# Designing a minibinder against a 23S rRNA-intervening sequence protein

The target is the 23S rRNA-intervening sequence protein from Bacteroidota.

Target sequence: MQRNEQTKDLPIYKKGEEIYELVSKIVDLIPENNTDLQMVKKEILTDSLLLMVKVAGAEAGALYDVKMECATIIRKAAHNLIVQYHNLEMFNFEEVEYYKMVRDLVEEYRLLFIDWVASFDQSNYMIDRWGLFNPPGVNPDDAGPDDDIPFNPDDFNFED

Starting binder: EDLSETELAIKILKLFPDFFDSNDGSFDNVEDIFEAIFEELLESGVDEEELEEGLDQFVELFFYGR

This is the structural model for those sequences.
Amino acid sequence: MQRNEQTKDLPIYKKGEEIYELVSKIVDLIPENNTDLQMVKKEILTDSLLLMVKVAGAEAGALYDVKMECATIIRKAAHNLIVQYHNLEMFNFEEVEYYKMVRDLVEEYRLLFIDWVASFDQSNYMIDRWGLFNPPGVNPDDAGPDDDIPFNPDDFNFED
Amino acid sequence: EDLSETELAIKILKLFPDFFDSNDGSFDNVEDIFEAIFEELLESGVDEEELEEGLDQFVELFFYGR
């Protein structure tokens, strides 16, 4: 069962930890009196947190659409991390070359992300009526499980 | 900034999977799990005001993502 495998043992989660630890060490070099760089630091730390928090949220939520939504948020956060090199350079962060290592780790994370998304249980779903996060073969207009339950599942004996 | 809002959020995150599994967690009871983590960290000596800020960030990221 997916819920019996611990999130902390997932390769993608461990890679997220590596990224956060590296990012933290790099942004600790930002001078405290540089307001522009301190704002970039906050954004970088927040996005690196998302690479772990949303994995934990996806595994806790377990439903396919919940996991896919978490995956889209992770993808945006990872993209944001990659492009922050430009802001660090624009605001003259003297140690910006260390941040290239973050890009390398994010690429490794991306490969693990592909495997992680492929592992989502496509049978554990609710129909996404907006059509974004359905497993293959499920349409937003399909009959749902609750369409076939005439009354409360408690023991009723009604006759027409 | 050694124990910043973000650093406290990471402490909460590191406890979350174990607490969630131990409490038979779901999105319906996840707030009880946050409360249990809060009390654990408070007992370990984390300042209450800092912990509230860290929990607020973690909860925001967990539910909204930014």

Every structure and outcome here is a computed prediction, not a measurement.

## The binder's first and third helices

Q: Are leucine in place of the binder's Phe58 and tyrosine in place of Phe62 together enhancing, neutral or detrimental?

A: Detrimental, by prediction. Both third-helix rings originally lie against target Val53, and Phe62 also meets target Gly57 and makes a backbone hydrogen bond to Lys54. The mutant has no reliable pose, and neither substitution can be blamed alone.

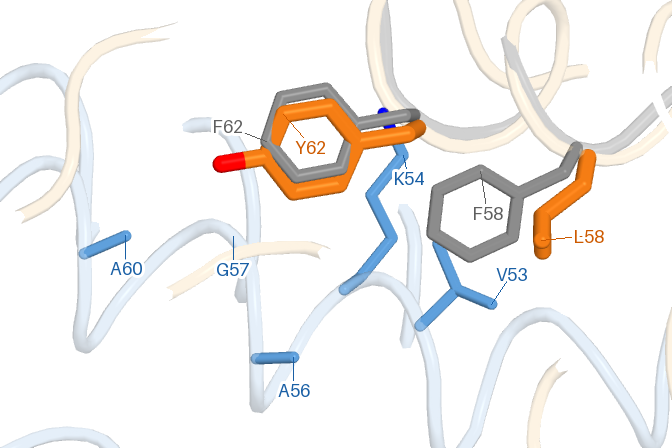
Leucine and tyrosine in place of binder Phe58 and Phe62 near target Val53 and Gly57, with old side chains gray, new ones orange and target residues blue. Dashes in these pictures mark polar contacts in a single prediction; the description keeps to bonds found in a majority of the models.

Q: Does phenylalanine in place of the binder's Ile10 leave binding better or worse?

A: Far better, as modelled. This first-helix position keeps target Tyr20, Leu49 and Met52 and adds Glu17, while binder Lys14 gains a salt bridge to Glu17. The larger ring probably fills this mostly hydrophobic patch more fully. This becomes the best design so far.

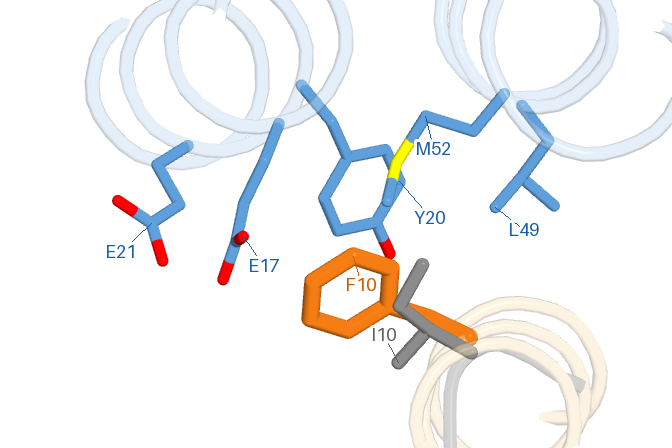
Phenylalanine in place of binder Ile10, beside target Glu17, Tyr20, Leu49 and Met52.

Q: With histidine in place of the binder's Thr6, is this a better, worse or equivalent binder?

A: Equivalent, by prediction. Threonine touches target Tyr20, Leu45 and Leu49. Histidine keeps both leucines and trades Tyr20 for a hydrogen bond to target Thr46, apparently an even exchange. Threonine stays.

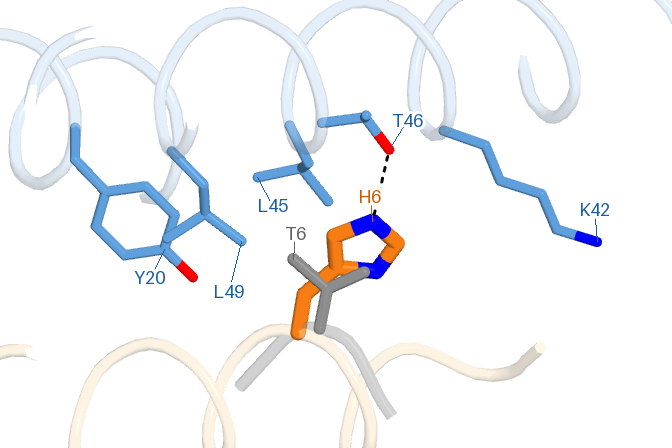
Histidine in place of binder Thr6, near target Tyr20, Leu45, Thr46 and Leu49.

Q: How does tyrosine in place of the binder's Phe58 affect binding?

A: Very negatively, the prediction says. The contact with target Val53 gives way to an uncertain pose. Only a hydroxyl is added, so this site may have no room or polar partner for it.

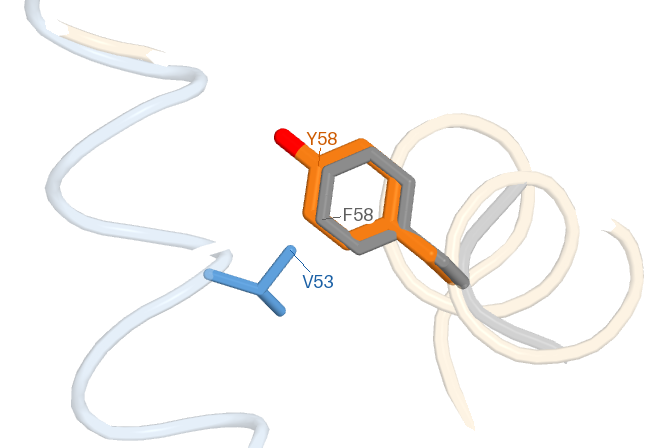
Tyrosine in place of binder Phe58, with target Val53.

Q: Would a mutant with asparagine in place of the binder's Phe62 outcompete the best design so far?

A: No, it is predicted to lose badly. No dependable pose emerges. A small polar amide is presumably a poor replacement for a ring covering target Val53 and Gly57.

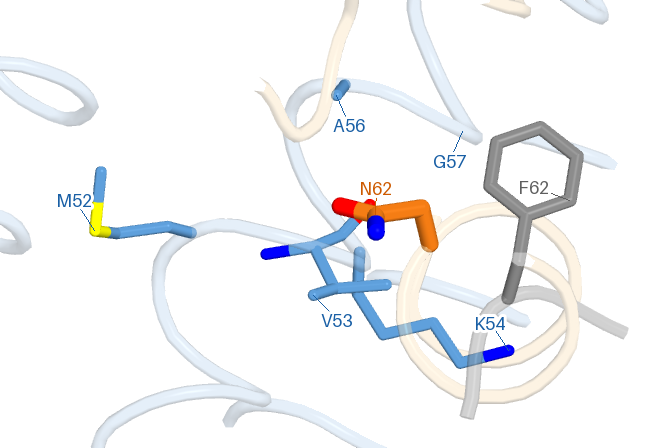
Asparagine in place of binder Phe62, laid onto the earlier design's pose near target Val53, Lys54 and Gly57.

Q: Does valine in place of the binder's Phe16 help or hurt?

A: It hurts predicted binding greatly. The first-helix ring spans target Ala56 and Ala60, whereas valine only grazes Ala56. Such small target residues probably need a large partner to reach them, and a new hydrogen bond from binder Gln57 to target Thr46 does not compensate.

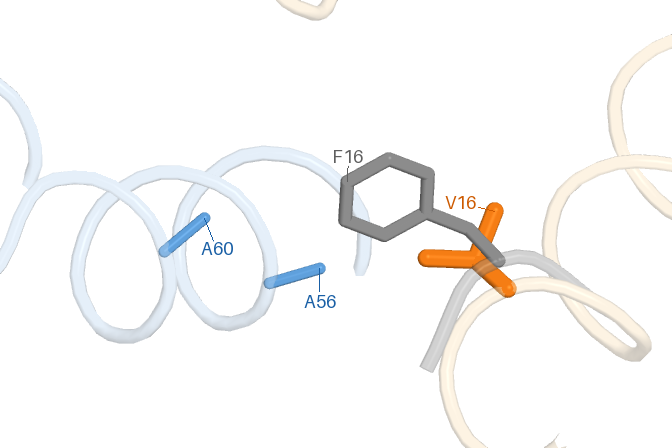
Valine in place of binder Phe16, facing target Ala56 and Ala60.

Q: How would you classify leucine in place of the binder's Phe10 combined with tyrosine in place of Pro17?

A: Strongly detrimental, as computed. The binder docks differently. Position 17 leaves target Thr7 and Lys8, and its tyrosine takes over Phe10's former patch, while Leu10 moves to target Lys42, Leu45 and Thr46. That patch may attract an aromatic ring, though the two substitutions cannot be separated.

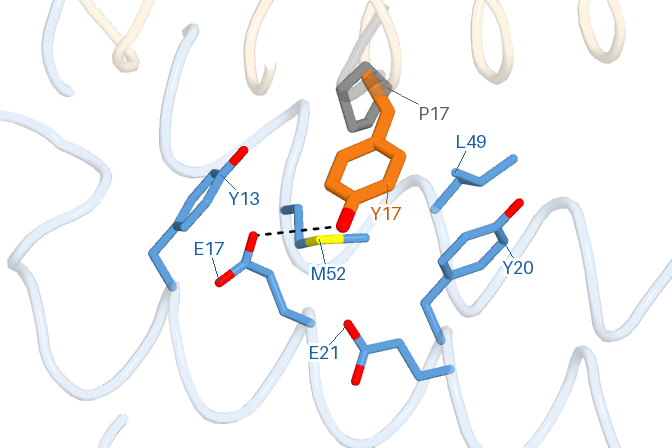
Tyrosine in place of binder Pro17 near target Glu17, Tyr20, Leu49 and Met52, with the old binder laid onto the new pose.

Q: Is binding better or worse with glutamate in place of the binder's Phe27 and leucine in place of Phe62?

A: Far worse, by prediction. Loop position 27 loses target Ala60 and Gly61, and position 62 keeps only Val53. Both substitutions strip away hydrophobic contact, so either could contribute.

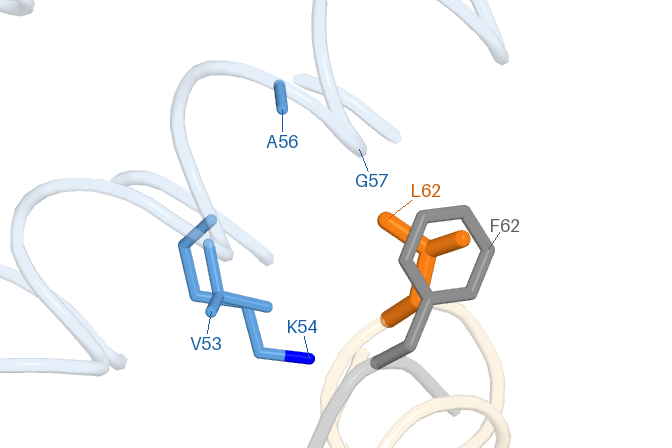
Leucine in place of binder Phe62, near target Val53, Lys54 and Gly57.

## Where the first helix meets the target's N-terminus

Q: Does valine in place of the binder's Pro17 make a better, worse or equivalent binder?

A: A better binder, as modelled. Valine keeps target Thr7 and Lys8 and adds Tyr13. Binder Asp21 gains hydrogen bonds with target Gln6 and Thr7, although Asp18 loses its salt bridge to target Lys8. Replacing proline restores a backbone NH and may let the helix settle more comfortably. This is now the best design so far.

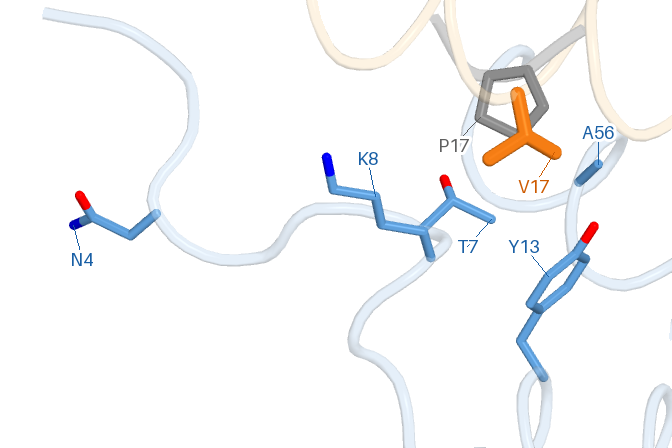
Valine in place of binder Pro17, beside target Thr7, Lys8 and Tyr13.

Q: What is the impact of glutamate in place of the binder's Asp21 together with tyrosine in place of Phe62?

A: Negative, the prediction suggests. Glutamate still holds target Thr7 but loses aspartate's salt bridge to Arg3 and hydrogen bonds to Gln6 and Lys8. Tyrosine keeps the old ring's contacts and adds target Ala56. The longer acid may fit less neatly, but it is not tested alone.

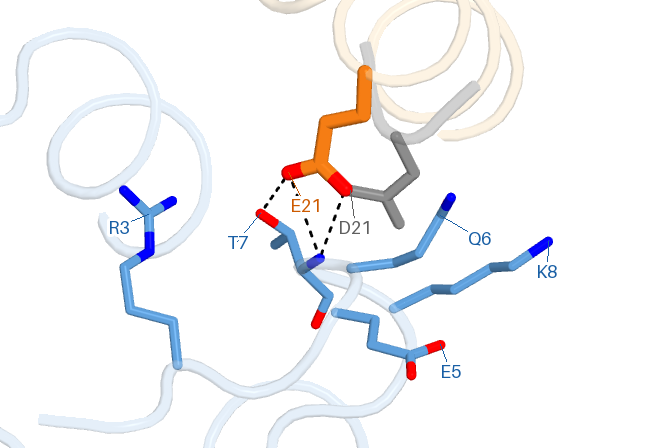
Glutamate in place of binder Asp21, near target Arg3, Gln6, Thr7 and Lys8.

Q: Would glutamine in place of the binder's Val17 let the mutant outcompete the best design so far?

A: No, it is expected to lose heavily. Glutamine keeps target Thr7 and Tyr13 but exchanges Lys8 for Ala56, which binder Phe16 stops touching. Binder Phe20 and Asp21 also lose contacts, suggesting that a long polar side chain unsettles its neighbors.

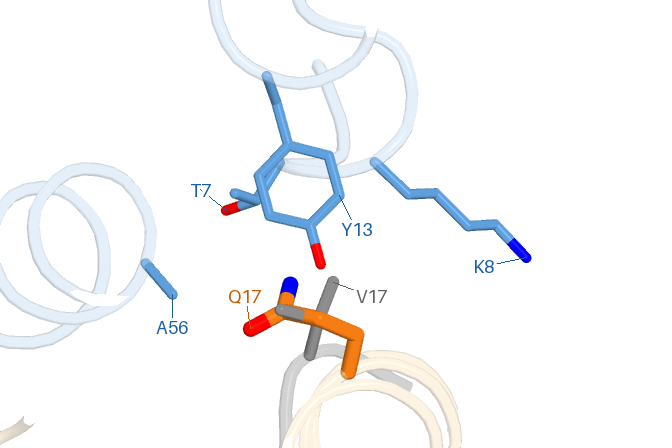
Glutamine in place of binder Val17, among target Thr7, Lys8, Tyr13 and Ala56.

## The interface edges and the binder's loop

Q: Do histidine in place of the binder's Thr6 and threonine in place of Ser26 together help or hurt?

A: They help predicted binding. Position 6 keeps target Leu45, leaves Leu49 and now hydrogen bonds to Tyr20. Loop position 26 has no stable target contact either way. Histidine alone was neutral in an earlier background, so the credit cannot be assigned. Both carry forward in the best design so far.

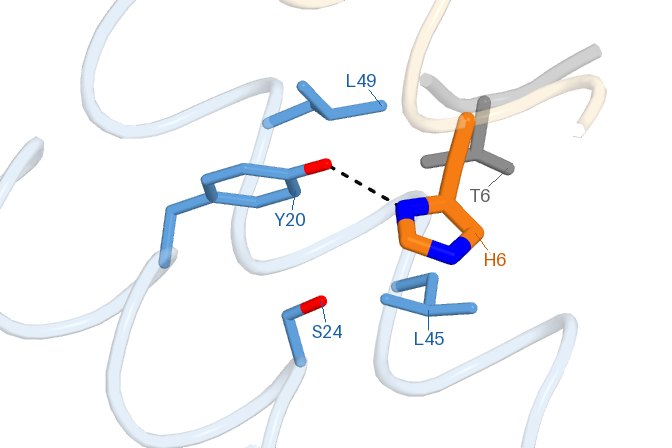
Histidine in place of binder Thr6, near target Tyr20, Ser24, Leu45 and Leu49.

Q: Is glycine in place of the binder's Asp24 enhancing, neutral or detrimental?

A: Detrimental, as computed. Neither residue holds the target, yet binder Phe16 loses target Ala60 and Asp21 loses hydrogen bonds to Gln6 and Thr7. Glycine may loosen the loop that follows the first helix.

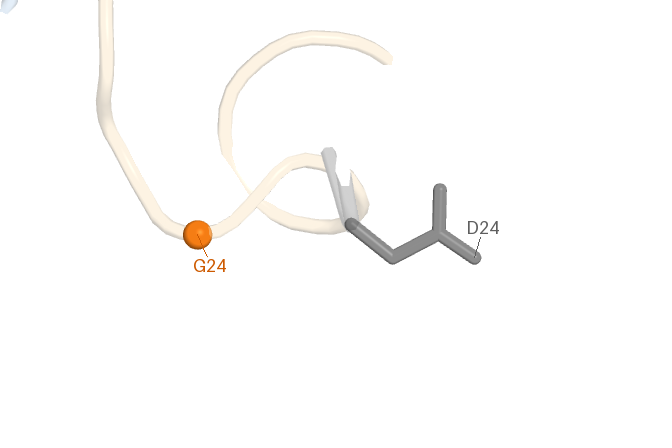
Glycine in place of binder Asp24, with the old binder laid onto the new pose and no target residue close enough to draw.

Q: Is binding better or worse with tryptophan in place of the binder's Tyr64?

A: Neither, since predicted binding is about equal. Both rings only brush target Lys54 from the third helix, so the extra bulk seems to find little use. Tyrosine stays.

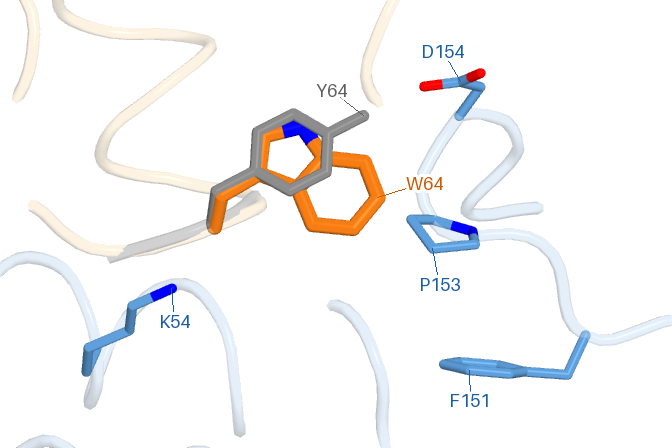
Tryptophan in place of binder Tyr64, near target Lys54, Phe151 and Pro153.

Q: How would you rate the binder with leucine in place of its Gly25?

A: A far worse binder, by prediction. Neither residue engages the target directly. Binder Phe27 regains target Ala60 and Gly61, but Phe16 loses Ala60 and Lys14 loses its salt bridge to target Glu17. The loop may need a backbone shape that glycine adopts easily.

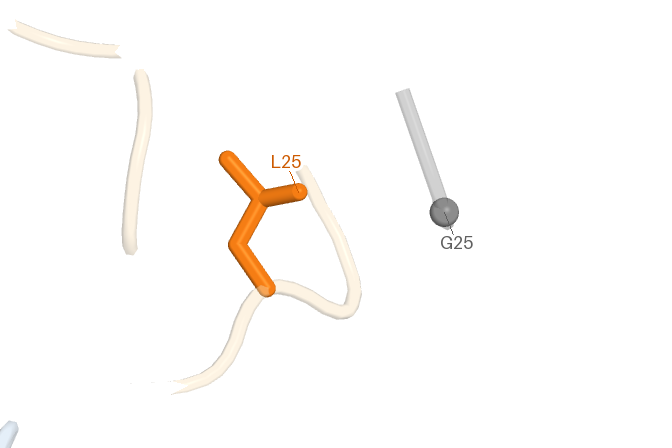
Leucine in place of binder Gly25, with the old binder laid onto the new pose and no target residue close enough to draw.

## Binder rings around target Gly57 and Ala60

Q: What does tryptophan in place of the binder's Phe27 do to binding?

A: The predicted effect is negative. Phe27 has no lasting target contact in this background, while tryptophan reaches target Ala60 and Gly61. Binder Asp21 loses a hydrogen bond to target Thr7, but the contacts do not clearly explain the decline.

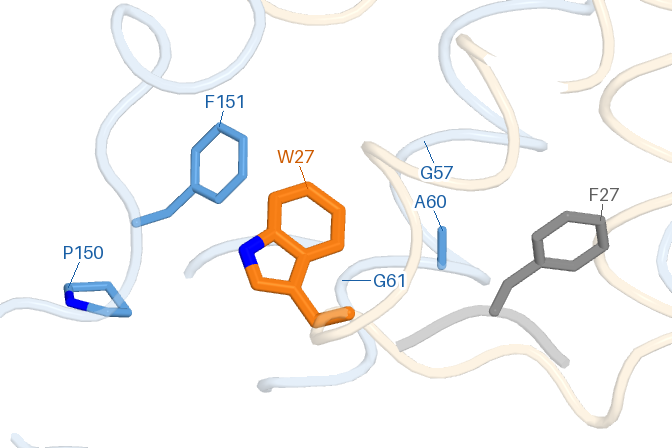
Tryptophan in place of binder Phe27, near target Gly57, Ala60 and Gly61.

Q: Would a mutant with only leucine in place of the binder's Phe62 outcompete the best design so far?

A: No, it is predicted to lose. Leucine retains target Val53, Gly57 and the backbone hydrogen bond to Lys54, and binder Arg66 gains target Leu50. The partners alone do not explain this, though a flat ring may cover the glycine better.

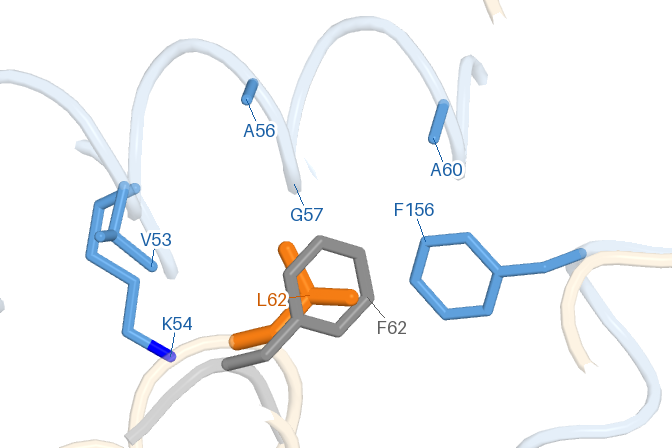
Leucine in place of binder Phe62, near target Val53, Lys54 and Gly57.

## What the target asks of a binder

The overall best design carries His6, Phe10, Val17 and Thr26. It has a confidently modelled interface and is predicted to bind far better than the starting design.

Final binder: EDLSEHELAFKILKLFVDFFDSNDGTFDNVEDIFEAIFEELLESGVDEEELEEGLDQFVELFFYGR

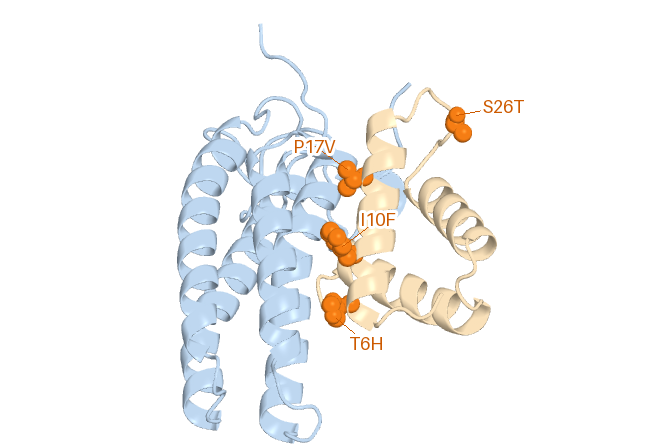
The final complex, with the target pale blue, the binder pale orange and side chains that differ from the start as orange spheres.

The predictions favor phenylalanines over the target's exposed helical surface: binder position 10 against target Tyr20 and Met52, 16 across Ala56 and Ala60, and 58 and 62 around Val53 and Gly57. At binder position 17, beside target Thr7, Lys8 and Tyr13, they prefer compact, hydrophobic valine to proline or glutamine.

Polar contacts flank these. Binder Asp21 holds target Gln6 and Thr7, Lys14 pairs with target Glu17, and His6 hydrogen bonds to target Tyr20, although none is shown to help on its own.

The predictions argue against shrinking the rings at binder positions 16 and 62, adding a hydroxyl at 58, or enlarging 27. They also favor keeping the binder's Asp24 and Gly25, which appear to support the interface from outside it.